The target is the universal stress protein YxiE from Bacillota.

Target sequence: MLCSKILVAYDGSDLSERSLEKAIEIAQMNAAIEMDILYTVDIPRTPYIVEDAFNSMQASMHQHGDDILAEAKAKLSSIENTFRFFKTEGQASQVILEHAEQHGCDLIVMGSRGLSGVKELLGSVSHHVVQYSSIPVFIVK

Starting binder: SIIEAAREMLEEMRRNSKKGVPPRTVTPEEFPLMKDDPDFLYDPETDEPISGYAQFVVKDGDRYVVLALKL

The two are predicted to dock like this:
């Protein structure tokens, strides 16, 4: 068996949708495989943002994450496997790596780039995850 | 199927992880460049760029072992 607990980095982009589909294909090989679906809320910090604007941006980004995870949940409603949803604030690559370690994941599934990534380049998040991961990383292009 | 191919490739990587003949072994500096490498991205039967692929990447010491899969 390739894995027992898959971490899927999900941001609602087309690549993350394809990544989720591939993770589902892997998970359906064995109903005992578990999936963690993780959305990272990566809020920029700058000394030029007043606190009220920052709080409003933070709330908006968390709501967007809730909406995105609801979309993923709908796609998983017919799947027998156990899956859990996570929304975690922090730098995306660090959040992904820490989650995999803390939750005992043994495969990471993610897209080669996020929402703003250049089509033909490996994104900084996926590159950092590959560089520091102690478990296999399945990158979908 | 892509799932069956990925499983077989991972099993082959495990058997070939002894020094010598992994599917591909690159440095961390080389890995970002592999995304655009023609030899890595071309279908050998059609000589066309592979559209839609995935990579299993495993860190092995200071190098990456990379297994590319056509989707």

All structures and effects described here are computed predictions, untested by experiment.

## Round 1

The binder receives P28->L in helix 2 and F56->L in strand 3. The starting design has no reliable placement on the target, so the old residues have no assignable contacts. The variant is predicted to bind better and becomes the reference, the design that edits build on until another beats it. L56 rests against target P136 and F138, while L28 finds no consistent partner. Leucine may fit that hydrophobic patch better, though removing proline could also steady the helix.

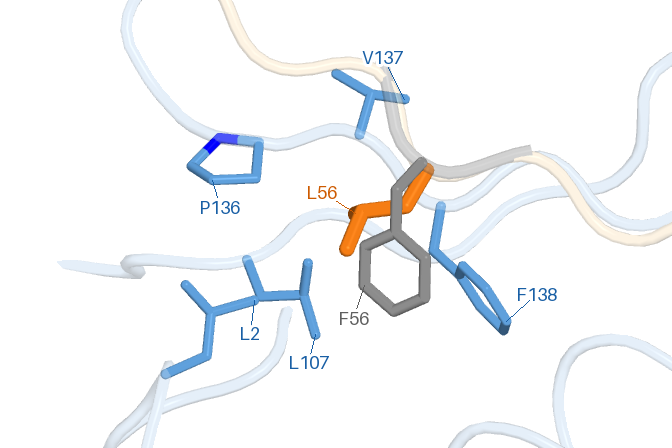
F56->L near target P136 and F138, with the old side chain gray, the new one orange and target residues blue. Throughout, dashed lines are the polar contacts of just the one model drawn; the description keeps to bonds found in a majority of the models.

## Round 2

The replacements are A6->T, D39->E, L41->F and V57->A. Binder A6 grazes target L2, D39 forms a salt bridge with target K141, and L41 has no regular contact. V57 meets target V130 and pairs its backbone with V137. Predicted binding is sharply reduced, and the reference stays. No clear pose remains, perhaps partly because alanine supports a strand less well than valine.

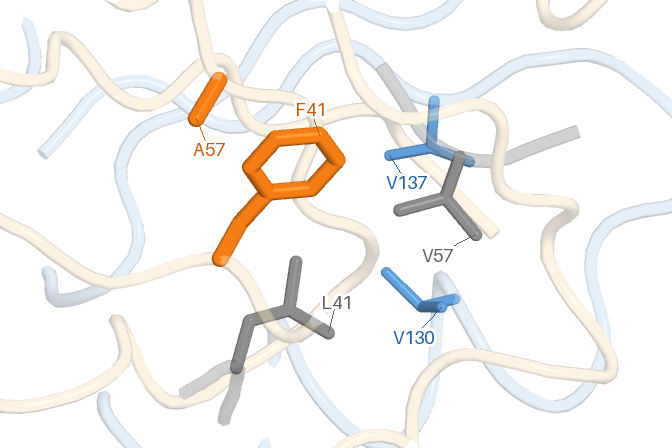
V57->A and L41->F overlaid on the reference pose, with target V130 and V137.

## Round 3

N16->K changes a helix 1 residue that brushes target M29, and K59->F a strand 3 residue that hydrogen-bonds to the backbone of target Q131. The pair is predicted to impair binding severely and is dropped. Placement becomes uncertain, possibly because phenylalanine cannot donate that hydrogen bond.

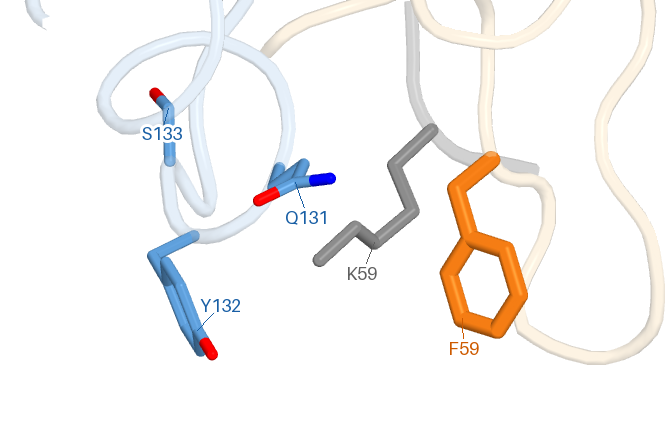
K59->F overlaid on the reference pose, with target Q131, Y132 and S133.

## Round 4

M13->Y alters a side chain lying against target I26, M29 and F138, while L56->F restores the original residue beside target P136 and F138. The variant is predicted to bind much worse and is discarded. It has no settled pose. Tyrosine's hydroxyl may suit this nonpolar patch poorly, or the ring at 56 may crowd the interface.

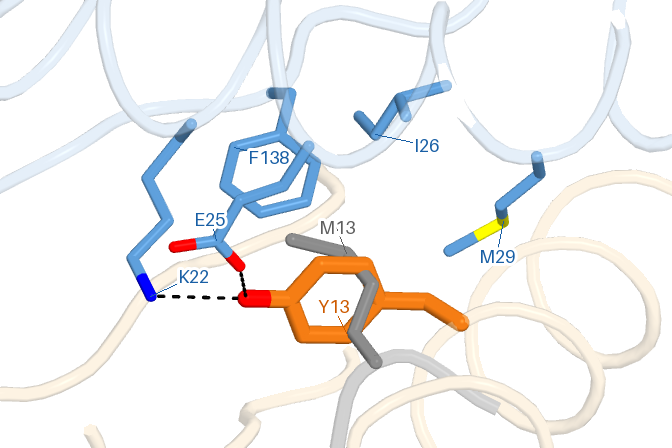
M13->Y with target I26, M29 and F138.

## Round 5

Helix 1 takes A6->Y and M9->Y, and strand 3 takes A54->V and Q55->Y. A6 skims target L2, M9 contacts target L2, I26 and M29, A54 touches target F138, and Q55 pairs its backbone with target I139. Predicted binding is reduced, so none is kept. The pose is unreliable, and the added bulk on helix 1 is one plausible cause.

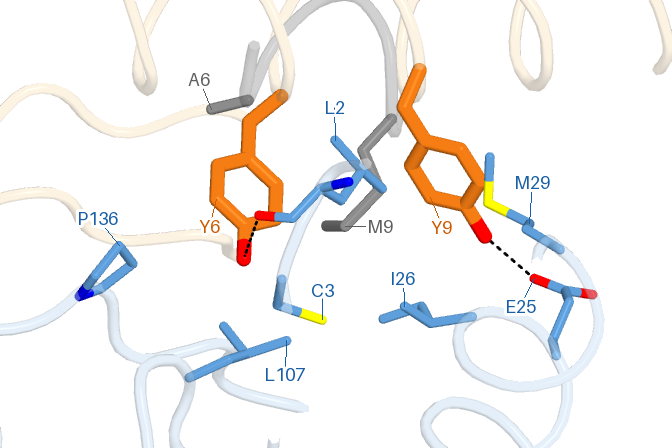
M9->Y and A6->Y with target L2, I26 and M29.

## Round 6

This round combines M34->T, A54->I, V58->A and Y64->M. M34 has no steady partner, A54 and V58 lie against target F138 and P136 respectively, and Y64 in strand 4 hydrogen-bonds to the target Q131 backbone. The set is predicted to diminish binding greatly and is rejected. With no dependable pose, lost packing at 58 and the missing ring at 64 are only candidate explanations.

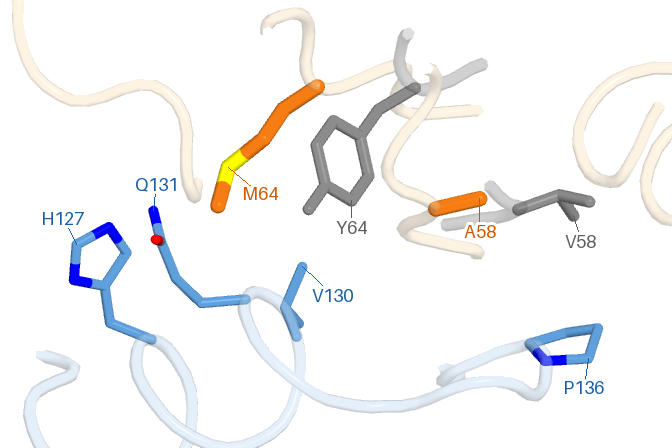
Y64->M and V58->A with target V130, Q131 and P136.

## Round 7

Strand 3 receives A54->L, Q55->L, L56->F and V57->P. The old residues run along target P136 to I139, with backbone hydrogen bonds from Q55 and V57. This variant is predicted to bind far worse, and the reference holds. No defined pose survives. Proline lacks a backbone NH and probably disrupts the strand pairing.

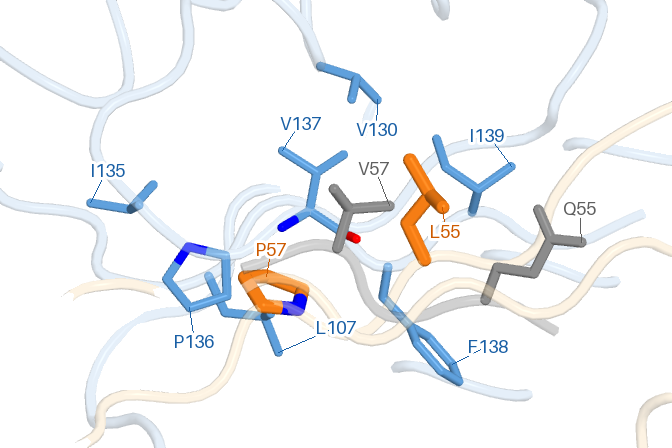
Q55->L and V57->P overlaid on the reference pose, with target V137, F138 and I139.

## Round 8

The edits are N16->D, Q55->N, L56->A and Y64->I. In the same order, the old residues graze target M29, pair with I139, cover P136 and F138, and bond to the Q131 backbone. Predicted binding is greatly reduced, and the edits are set aside. The binder's position is unresolved. Alanine may leave the hydrophobic patch underfilled, and asparagine is a weak strand former.

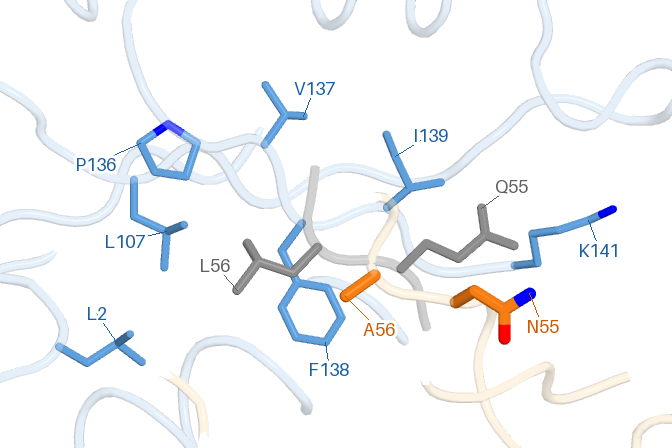
L56->A and Q55->N with target P136, F138 and I139.

## Round 9

F31->Y changes a helix 2 ring resting on target V130 and Q131. With it come D39->S, Q55->K and K59->L, at residues bonded to target K141, I139 and Q131 respectively. Together they are predicted to impair binding heavily and are not retained. No trustworthy pose emerges, plausibly because the salt bridge at 39 and the donor at 59 are both removed.

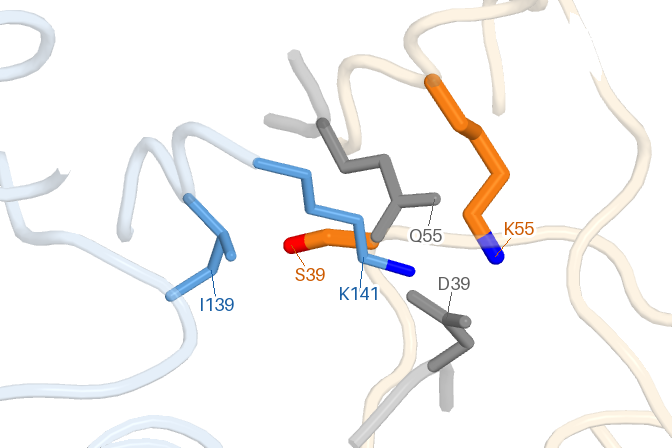
Q55->K and D39->S overlaid on the reference pose, with target I139 and K141.

## Round 10

The binder takes I2->V, M13->K, F31->N and D39->S. I2 touches target P136, M13 sits on target I26, M29 and F138, F31 meets target V130 and Q131, and D39 pairs with target K141. The result is predicted to bind worse and is abandoned. Its placement is unclear, and putting a charge into the hydrophobic patch at 13 is likely costly.

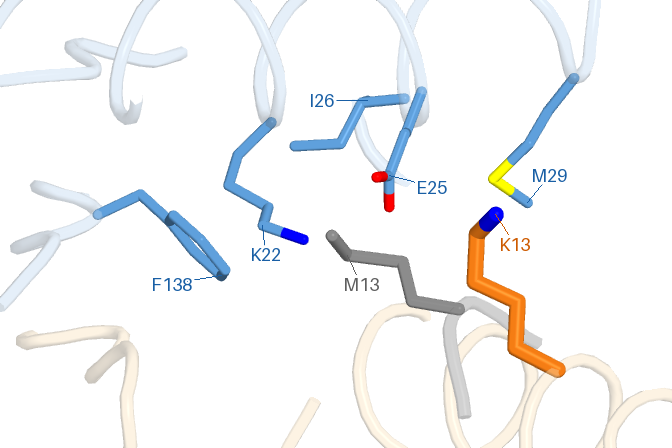
M13->K with target I26, M29 and F138.

## Round 11

L33->F enlarges a helix 2 residue in faint contact with target H127, and K59->L replaces the donor to the target Q131 backbone. Predicted binding is strongly reduced, leaving the reference in place. The pose again dissolves, consistent with a need for a donor at 59, although F33 may contribute.

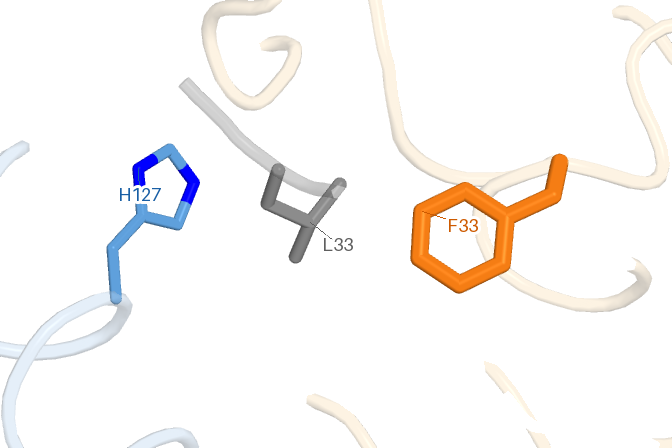
L33->F overlaid on the reference pose, with target H127.

## Round 12

P32->E and D36->Y change helix 2 residues without stable target contacts. A54->D changes a residue on target F138, and Y64->F one bonded to the target Q131 backbone. The combination is predicted to boost binding greatly and becomes the reference.

The pose shifts. D54 forms a salt bridge with target K22, hydrogen-bonds to the K141 backbone and contacts F138 and V140. E32 hydrogen-bonds to target H127, Y36 brushes target L121, and F64 lies on target V130 and Q131. Binder M9 leaves target I26 and M29 for P136. Aspartate's charge pairing may explain why it fares better than the hydrophobic replacements at 54, but no edit is isolated.

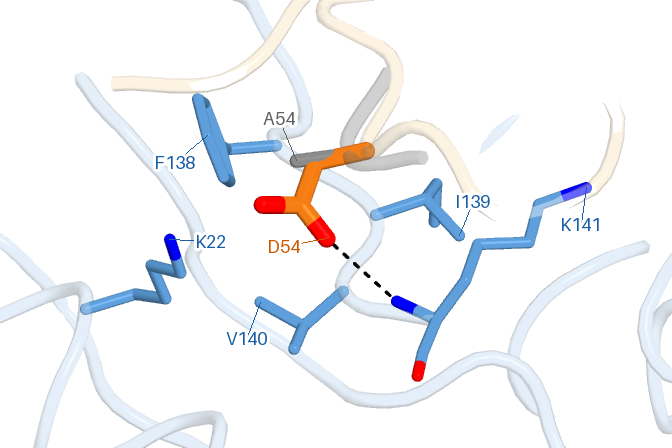
A54->D with target K22, F138, V140 and K141.

## Round 13

Q55->L replaces a residue that pairs with target I139 and leans on K141, while F64->Y adds a hydroxyl to the ring on target V130 and Q131. Predicted binding is essentially unchanged, and the reference stays. L55 keeps the backbone bond but loses K141, and Y64 keeps only V130. These side-chain contacts therefore appear to have some latitude.

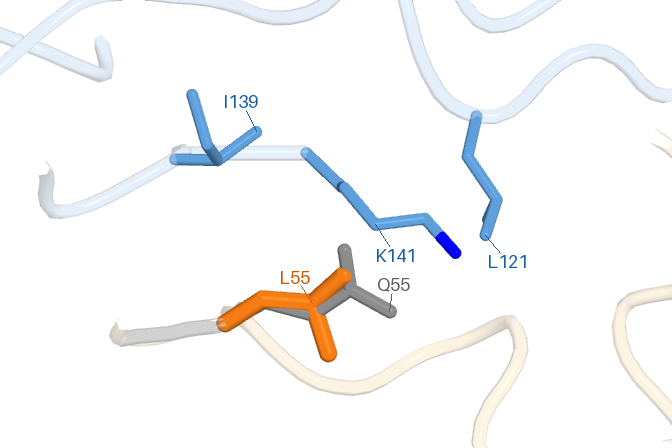
Q55->L with target L121, I139 and K141.

## Round 14

The replacements are M9->L, K59->E and L71->P. M9 contacts target L2, L107 and P136, K59 bonds to the target Q131 backbone, and terminal L71 covers target I26 and F138. The variant is predicted to bind much worse and is dropped. It lacks a credible pose. Glutamate cannot donate to a backbone carbonyl, and the other edits may loosen hydrophobic packing.

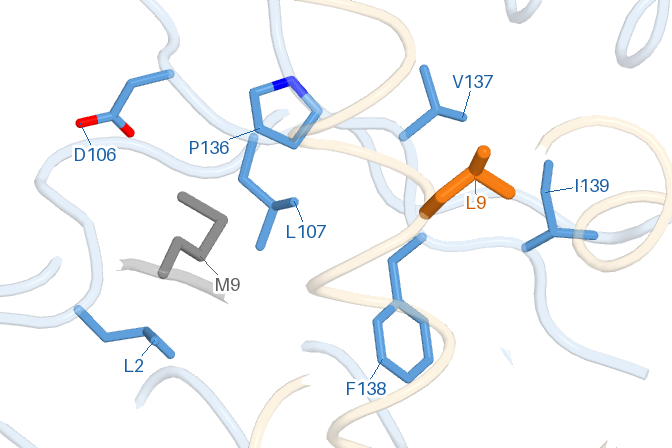
M9->L overlaid on the reference pose, with target L2, L107 and P136.

## Round 15

E12->R, K59->E, F64->L and L69->Y come together. The old residues contact, in order, target L2, the Q131 backbone, V130 with Q131, and F138. They are predicted to diminish binding sharply, and none carries forward. The pose is indeterminate, with the lost donor at 59 and lost ring at 64 as recurring suspects.

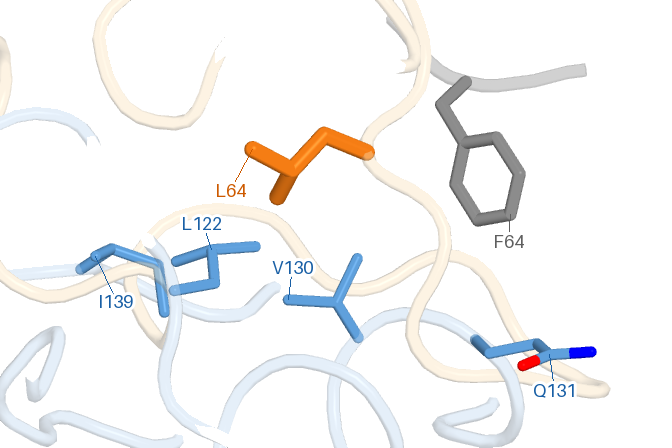
F64->L overlaid on the reference pose, with target V130 and Q131.

## Round 16

This round makes L28->M, Y36->R, S51->E and L71->F. L28 and Y36 lightly touch target Q131 and L121 respectively, S51 meets target E120, and L71 rests on target I26 and F138. Predicted binding is greatly reduced, so the reference is kept. M28 and R36 retain the light contacts, but E51 loses its partner and F71 moves to target K22. Repulsion from target E120 and poorer coverage of the hydrophobic patch are likely contributors.

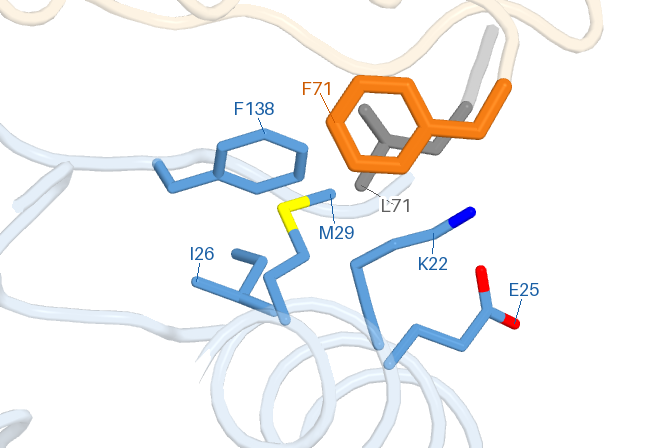
L71->F with target K22, I26 and F138.

## Round 17

The edits are M13->F, K35->L, Q55->F and K59->R. M13 contacts target L2, I26 and F138, K35 grazes target L121, Q55 engages target I139 and K141, and K59 bonds to the target Q131 backbone. The set is predicted to improve binding and becomes the reference.

F13 additionally reaches target L107, L35 packs against target L122, and F55 preserves the strand pairing. R59 bonds to the backbones of target Q131 and S133, although E32 loses its bond to target H127. Fuller nonpolar packing, without the polar groups of tyrosine or lysine at 13, and arginine's extra donors probably help.

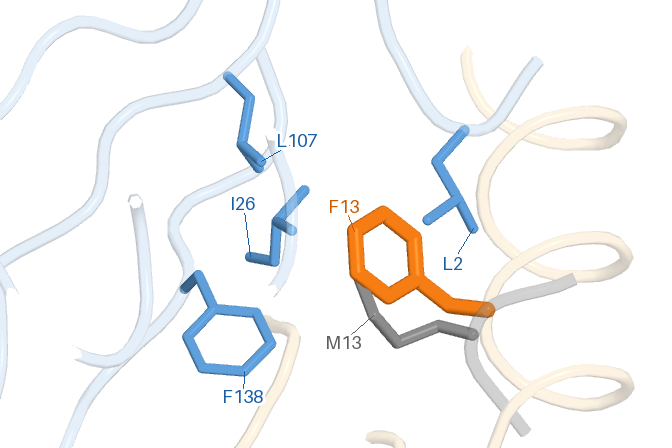
M13->F with target L2, I26, L107 and F138.

## Round 18

F40->Y, I50->V and G52->D change binder loop residues that have no persistent target contact. The variant is predicted to bind better and is kept. The new residues also stay clear of the target, but Y36 gains hydrogen bonds to target S112 and the L121 backbone, and L35 packs against target K141. The effect may be indirect, through loop shape, and the contacts do not establish how.

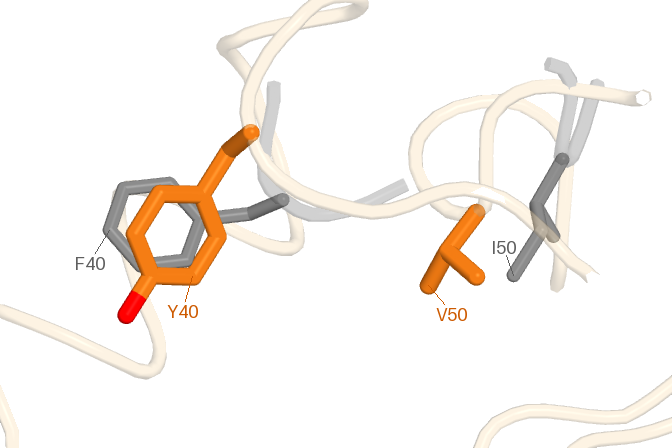
I50->V and F40->Y, with no target residue close enough to be drawn.

## What the predictions favor

The best design is that of round 18, combining the replacements from rounds 1, 12, 17 and 18. It has a well-defined modelled interface and is predicted to bind far better than the start.

Final binder: SIIEAAREMLEEFRRNSKKGVPPRTVTLEEFELMLYDPDYLYDPETDEPVSDYDFLVVRDGDRFVVLALKL

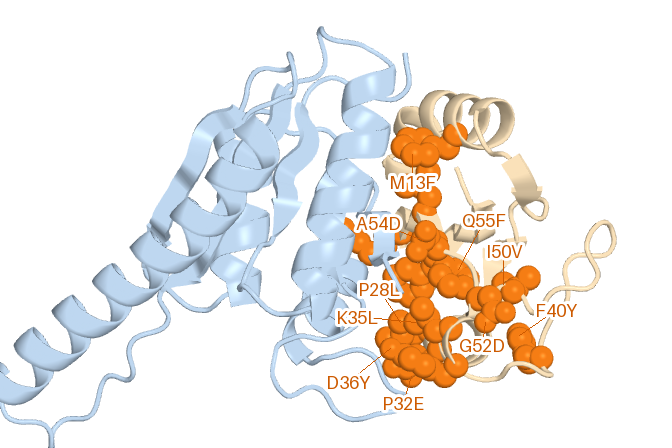
The final complex, with the target pale blue, the binder pale orange and side chains that differ from the start as orange spheres.

The predictions favor a binder strand that pairs with target V137 and I139 through positions 57 and 55, the latter tolerating several side chains. Around it, nonpolar M9, F13, L56, V58, L69 and L71 cover the patch formed by target I26, L107, P136 and F138. Helix 2 adds F31, L35 and Y36 around target L121, L122, I139 and K141.

At the edges, the models prefer aspartate at 54 facing target K22, a basic hydrogen-bond donor at 59 facing the target Q131 and S133 backbones, and an aromatic ring at 64 against target V130.

They disfavor proline in the pairing strand, polar groups at 13, larger or smaller replacements for L56, hydrophobic or acidic residues at 59, and an acid near target E120. Every round combines edits, so each of these preferences remains an inference.